An exposed phenylalanine lay on a strand of the target, a PaaI family thioesterase from Syntrophomonadaceae, near a short glycine-lysine-serine loop. An 87-residue helical minibinder covered this site. The structures and binding effects described here, however plausible, were computed and not measured.

Target sequence: MNSGVNEKLFVLIRDSISKTPFYNLLGLTLNELGPGFAEIGIVTRPEHTNPLGLIHGGVYMAMADAAMGNAVRSLGVKAVTVECSTSLIAASGLNEKMVAQGKVLKAGKSLFFVEASLFCGDKLIAHSKGTFYKAGDIDI

Starting binder sequence: SEEEEEDEDLLDMAEDLIEEAEENGEVPQAAAKILVNKMIEFSSDDSEAAEKFQEAYESDEITLETLREIHEIFERVVAKRRAARGQ

Computed backbone of the complex, before any changes:
Amino acid sequence: MNSGVNEKLFVLIRDSISKTPFYNLLGLTLNELGPGFAEIGIVTRPEHTNPLGLIHGGVYMAMADAAMGNAVRSLGVKAVTVECSTSLIAASGLNEKMVAQGKVLKAGKSLFFVEASLFCGDKLIAHSKGTFYKAGDIDI
Amino acid sequence: SEEEEEDEDLLDMAEDLIEEAEENGEVPQAAAKILVNKMIEFSSDDSEAAEKFQEAYESDEITLETLREIHEIFERVVAKRRAARGQ
């Protein structure tokens, strides 16, 4: 769903996400893109588990990074992760829908400061803060 | 030129970090360490400045006071380059 991003930019970002091998490996999808906002979704699978049978912490971190990075891209910026610091609050089960909501808190000239909140249903399961570097403008 | 673009990017990055720290009361340490490391790399023509940046890089924490200091020092490095180019 496009919630106020330039249509050409929205299509470019949506298509790039759908073609990103790492996102396809995990099964990440774009649910919504708005100015400085992105929601990334996943349906958890056995391939997402750690040796204890819990959802691997790396899945939470990858979702947070994707949500925050695409929130920056929604502002027309090529984004490179500088830091992604994620607090893992609660476990999630298999065959569950998880979402990561990324929001740009501050858009600098070179640095973007971003947060992500991850949910299973209405339950907060992780929170992240990130810093992203502007590697250039997205051409549209 | 590429040097002028890099100088402006480092000044912009410092300004962004200072603004963030002023608003939130803490300095994003990973970004601050990256900035200072780049300042060291791009200050080979000013050994006193490079020494100050190296001290900041090696500290346990880059404070807001330190960010302001290194930003001012790097502004002087850039100003010397502009003067040398007749700008």
């Amino acid at each position: 769903m496009n919630s106020g991003v330039n249509e050409k930019l929205f299509v470019l970002i949506r298509d790039s996400i759908s073609k990103t091998p790492f996102y396809n490996l995990l099964g990440l999808t774009l649910n919504e893109l708005g100015p400085g906002f992105a929601e990334i979704g996943i349906v958890t699978r056995p391939e997402h588990t750690n040796p204890l049978g819990l959802i691997h912490g790396g899945v939470y971190m990858a979702m947070a990074d994707a949500a925050m990075g695409n929130a920056v891209r929604s502002l027309g910026v090529k984004a490179v992760t500088v830091e992604c610091s994620t607090s893992l609050i609660a476990a999630s089960g298999l065959n569950e829908k998880m979402v990561a909501q990324g929001k740009v808190l501050k858009a600098g000239k070179s640095l973007f400061f971003v947060e992500a909140s991850l949910f299973c249903g209405d339950k907060l399961i992780a929170h992240s803060k990130g810093t992203f570097y502007k590697a250039g403008d997205i051409d549209i | 030129s590429e040097e002028e673009e890099e100088d402006e990017d480092l000044l912009d990055m410092a300004e962004d970090l200072i603004e963030e720290a002023e608003e939130n009361g803490e300095v994003p340490q990973a970004a601050a360490k990256i900035l200072v490391n780049k300042m060291i790399e791009f200050s080979s023509d000013d050994s006193e400045a490079a020494e100050k940046f190296q001290e900041a890089y090696e500290s346990d924490e880059i404070t807001l006071e330190t960010l302001r200091e290194i930003h001012e020092i790097f502004e002087r490095v850039v100003a010397k380059r502009r003067a040398a180019r007749g700008q």

The binder's first helix ran past that phenylalanine, F113, and along target loop G108 to S110, while its second helix reached target V82 and E83. Each trial modified the reference, meaning the best design so far, and was compared with it.

In trial 1, with E20W in the first helix, predicted affinity rose sharply. The glutamate had rested against target K106 and F113; tryptophan kept both contacts and reached L105, probably burying more of this nonpolar patch. Binder E26 also gained a salt bridge to target K129. This variant became the reference.

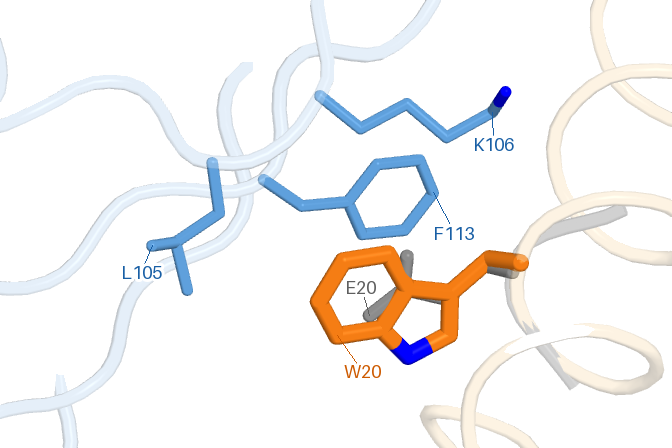
E20W beside target L105, K106 and F113, with the old side chain gray, the new one orange and target residues blue. Here and below, any dashes link polar atoms that lie close in one sampled model; the discussion ignores those that don't recur across predictions.

Trial 2 combined D9A in the first helix with A30K in the second, and the prediction was, in a word, worse. Alanine gave up the aspartate's hydrogen bonds to target S110 and Y133, while position 30 stayed against target E83. The lost bonds were a plausible cause, but neither replacement was tested alone.

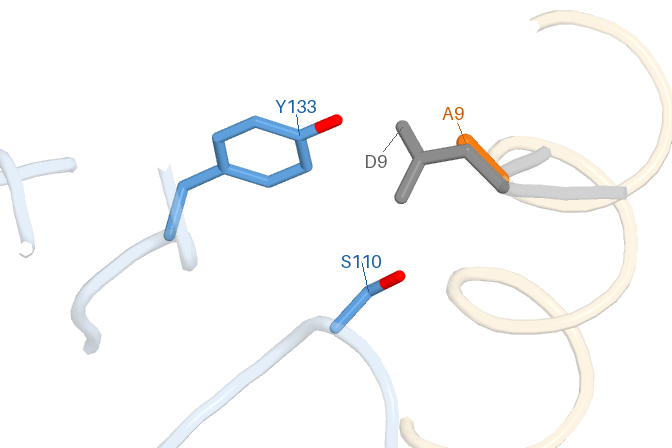
D9A with target S110 and Y133.

The computed verdict on D16M, in trial 3, was reduced binding. From the first helix, the aspartate had hydrogen-bonded to the backbone of target K109, S110 and L111. Methionine added contacts with target K106, A107 and F113, which apparently could not make up for those bonds. Binder D9 also lost its hold on target Y133.

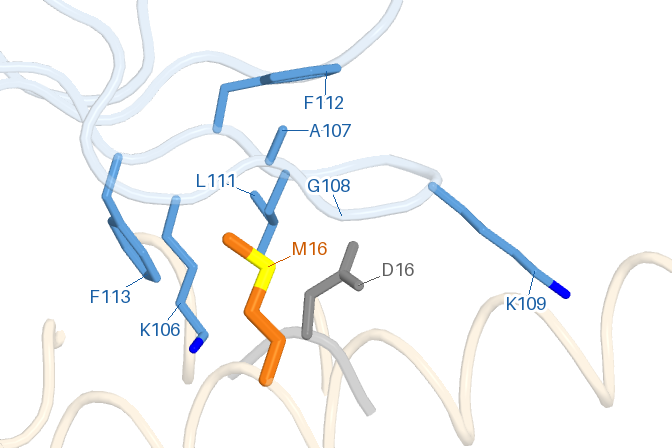
D16M among target K106 to K109 and L111 to F113.

Against the reference, the R76K variant of trial 4 tied on predicted affinity and was not kept. Neither side chain made lasting contact with the target from this fourth-helix position, consistent with the neutral result.

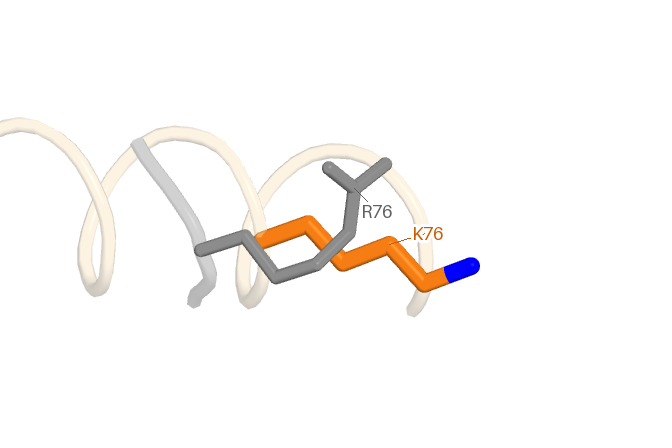
R76K, with no target residue near enough to draw.

Trial 5 classed D12N, in the first helix, as affinity-enhancing in the model. Asparagine lay against target K109 as aspartate had, and binder D9 lost its backbone hydrogen bond to target S110. The contacts did not explain why removing this charge helped. The replacement was carried forward.

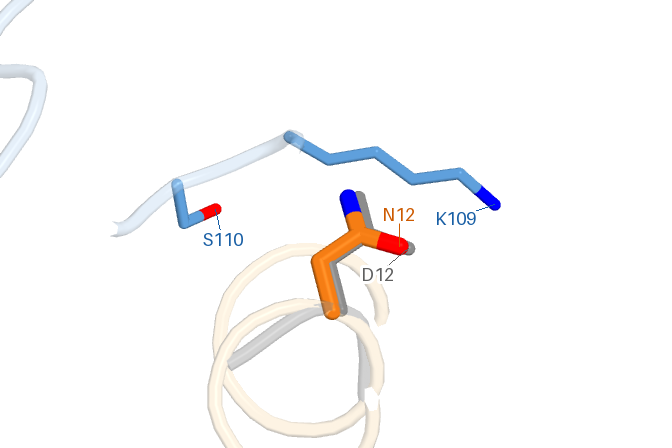
D12N beside target K109 and S110.

In trial 6, the modelled D16T variant looked like a much worse binder than the reference. Threonine touched target K106 and G108 but made none of the aspartate's bonds to the loop backbone, suggesting that a hydroxyl could not stand in for the carboxylate. The links from binder D9 to target Y133 and from binder E15 to target K109 also disappeared.

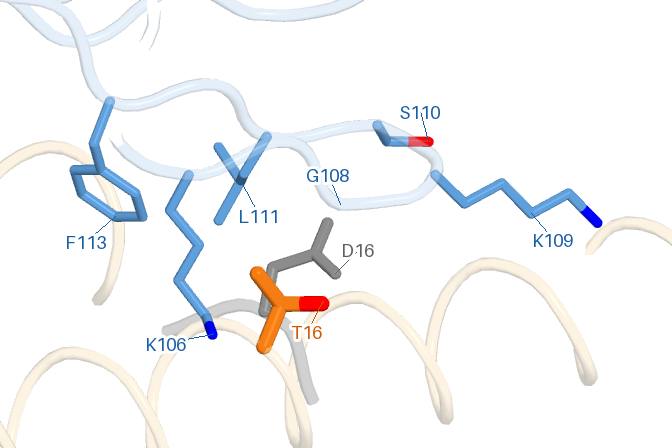
D16T with target K106, G108 to L111, and F113.

With D16F and E19W together in trial 7, predicted affinity fell steeply. Phenylalanine lay against target K106 and F113 without bonding to the loop, and tryptophan traded the glutamate's salt bridge to K106 for no stable contact. The binder shifted on the target, and the effects of these first-helix replacements could not be separated.

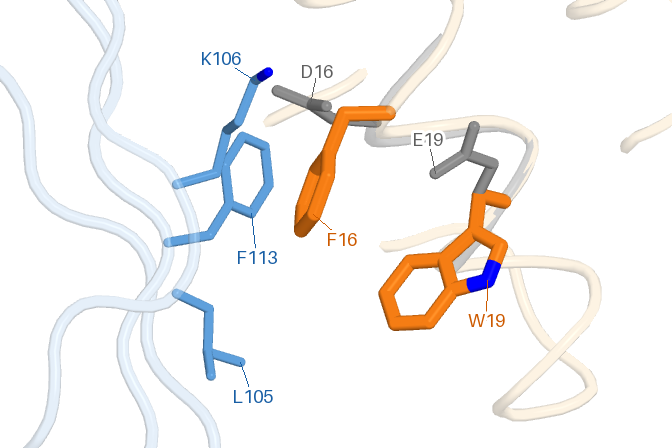
D16F and E19W near target L105, K106 and F113, with the old binder laid onto the new pose.

For I34M in trial 8, the one-word prediction was better. Isoleucine in the second helix had only grazed target V82, whereas methionine settled against both V82 and Y133. Its longer, flexible side chain probably spanned the gap more easily. This variant became the reference.

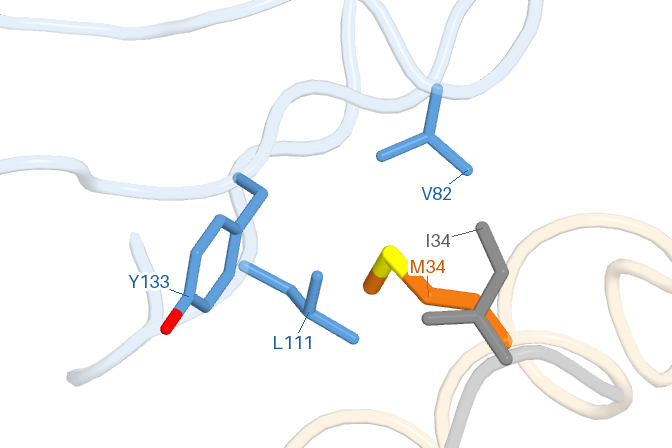
I34M with target V82, L111 and Y133.

Trial 9 returned a verdict of greatly reduced predicted binding for D16Y. Tyrosine met target L105, K106 and F113, the aspartate's backbone bonds were lost, and the binder again shifted. Like the other replacements at this position, it suggested that the loop's backbone amides needed a compact, charged hydrogen-bond acceptor.

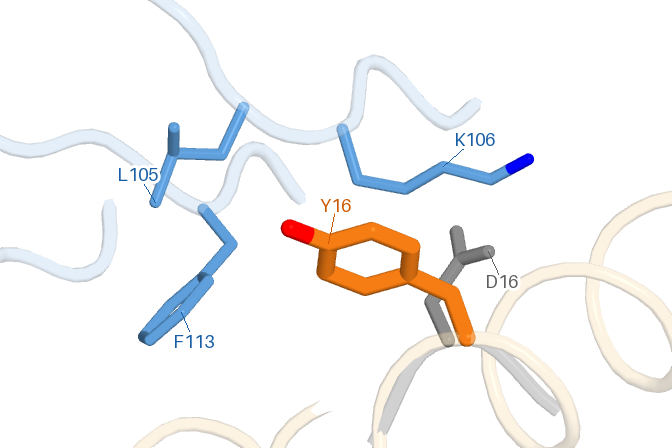
D16Y near target L105, K106 and F113, with the old binder superimposed on the new pose.

The P28L variant of trial 10 lost heavily to the reference on predicted affinity. Both residues contacted target F113 from the loop before the second helix, but binder A31 and M34 parted from target T131 and Y133, respectively. Proline's rigidity may have held that helix in place.

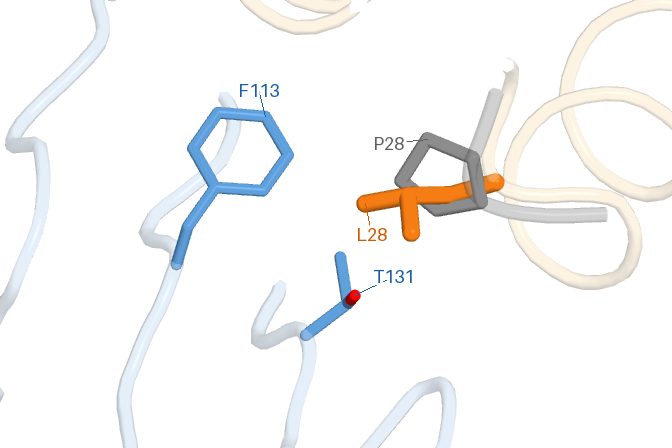
P28L with target F113 and T131.

Trial 11 paired L17V with A30L, a combination computed to be strongly affinity-reducing. Leucine at first-helix position 17 had pressed against target L111 and F113, which the shorter valine scarcely reached; position 30 still met target E83. Binder P28 lost target F113, and binder M34 lost target Y133. Looser nonpolar packing was a likely cause, though neither replacement was isolated.

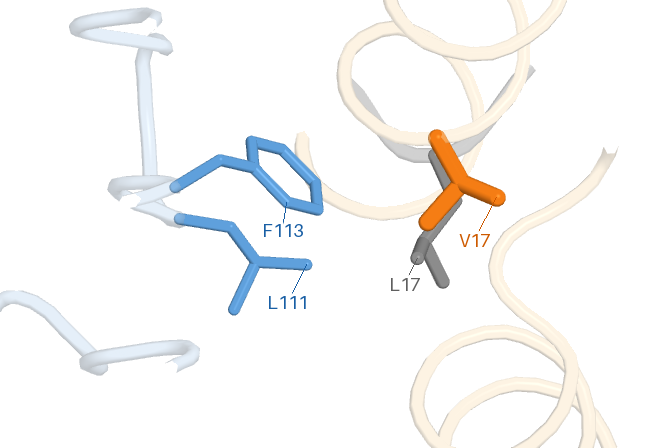
L17V with target L111 and F113.

In trial 12, the M13F variant appeared in the model to bind less well than the reference. Phenylalanine retained the methionine's contacts with target L111 and Y133, but binder D16 lost target F113 and binder A31 lost target T131. A rigid ring on the first helix may have disturbed the surrounding fit.

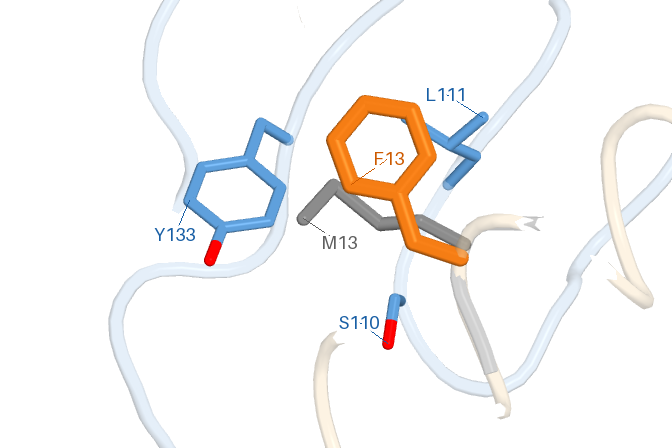
M13F with target S110, L111 and Y133.

Predicted affinity fell with L17F in trial 13. The ring contacted target L111 and F113 as leucine had. Binder A31 gained a backbone hydrogen bond to target E83, but binder M34 left target Y133, suggesting that the extra bulk nudged the second helix.

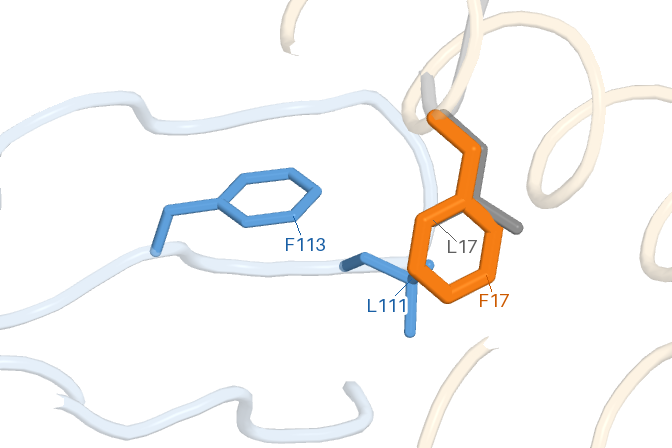
L17F with target L111 and F113.

Trial 14 introduced N12T and E15K into the first helix and was, in short, predicted to be far worse. Threonine kept the contact with target K109 and added a hydrogen bond to S110. The glutamate had only brushed K109 in this reference, and its replacement made no lasting contact. Repulsion between the lysines was possible, but either replacement could have been responsible.

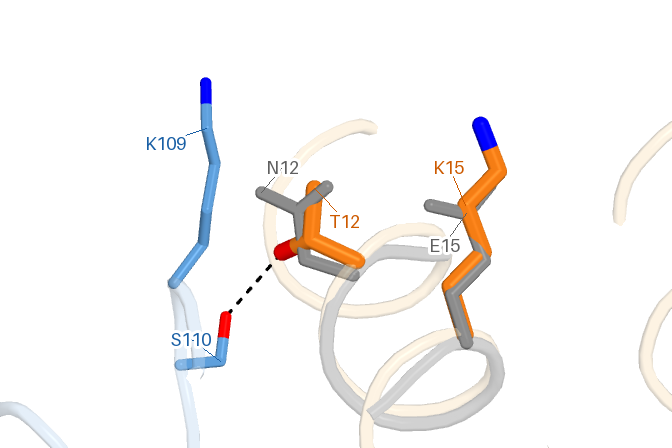
N12T and E15K beside target K109 and S110.

The verdict on M34F in trial 15 was weaker predicted binding. Phenylalanine touched target V82 and Y133 just as methionine had, while binder D16 lost contact with target F113. Together with the isoleucine result, this suggested that the site suited a flexible, unbranched side chain.

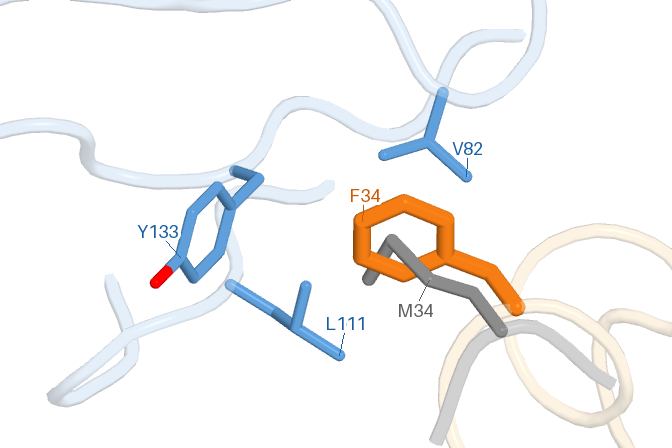
M34F with target V82, L111 and Y133.

In trial 16, the variant carrying D7E and N37R beat the reference on predicted affinity and took its place. These positions, in the first and second helices respectively, had no persistent target contact before or after. The contacts therefore left the gain unexplained, and neither replacement could be credited alone.

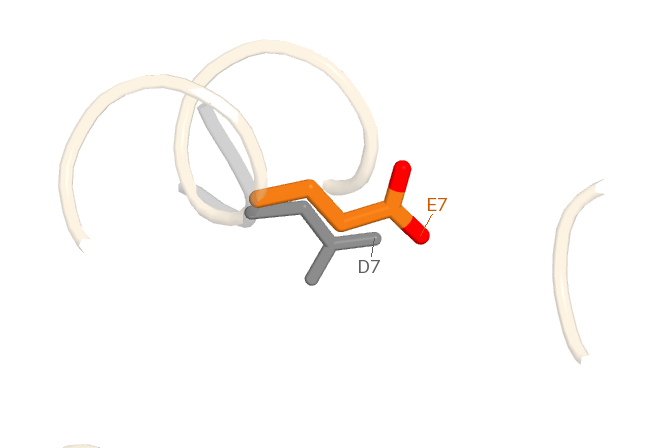
D7E, with no target residue near enough to draw.

Trial 17 classed E19Q as affinity-neutral in the model, and the reference was retained. Glutamine only skimmed target K106, where glutamate had formed a salt bridge, and binder E15 lost its bridge to target K109. The charge may have been dispensable because binder E23 also paired with target K106.

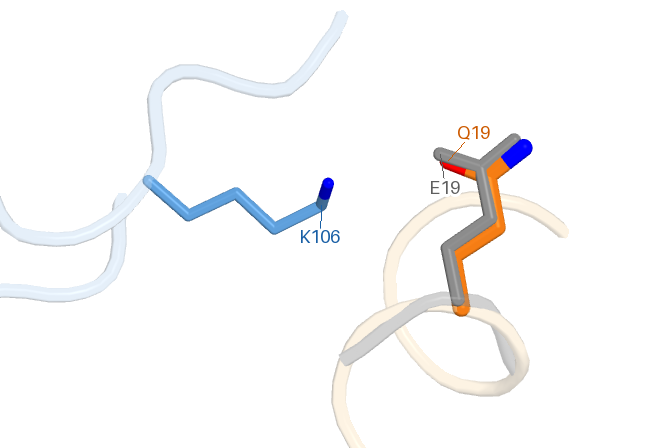
E19Q beside target K106.

The best design overall came from trial 16. It carried D7E, D12N, E20W, I34M and N37R, had a confidently modelled interface, and was predicted to bind far better than the starting design.

Final binder sequence: SEEEEEEEDLLNMAEDLIEWAEENGEVPQAAAKMLVRKMIEFSSDDSEAAEKFQEAYESDEITLETLREIHEIFERVVAKRRAARGQ

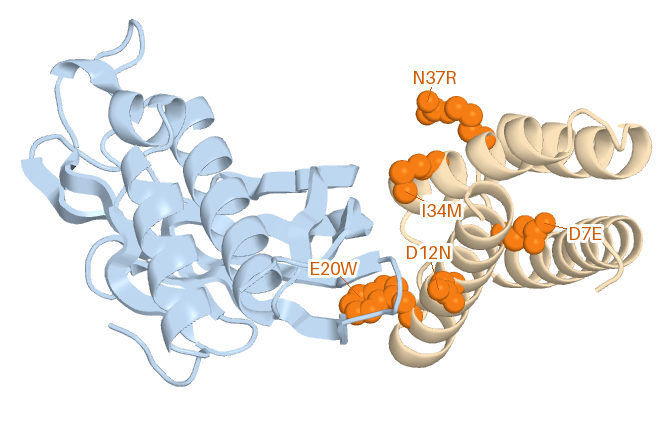
The final complex, with the target pale blue, the binder pale orange and side chains differing from the start as orange spheres.

Overall, the predictions favored a polar anchor on the target loop beside closely fitted nonpolar packing on the strands. Binder D16 supplied the anchor by bonding to the backbone of target K109 to L111, with probable support from binder D9 at target S110 and Y133. The preferred packing came from a large aromatic at binder position 20 over target L105, K106 and F113, leucine at 17, flexible methionines at 13 and 34, and proline at 28. Asparagine was preferred to aspartate at 12. Acidic binder residues paired with target K106, K109 and K129, although the charge at 19 was dispensable. The predictions argued against replacing binder D16 or P28, against phenylalanine at 13, 17 or 34 and, from paired replacements only, against shortening side chains 9 and 17 or placing a positive charge at 15.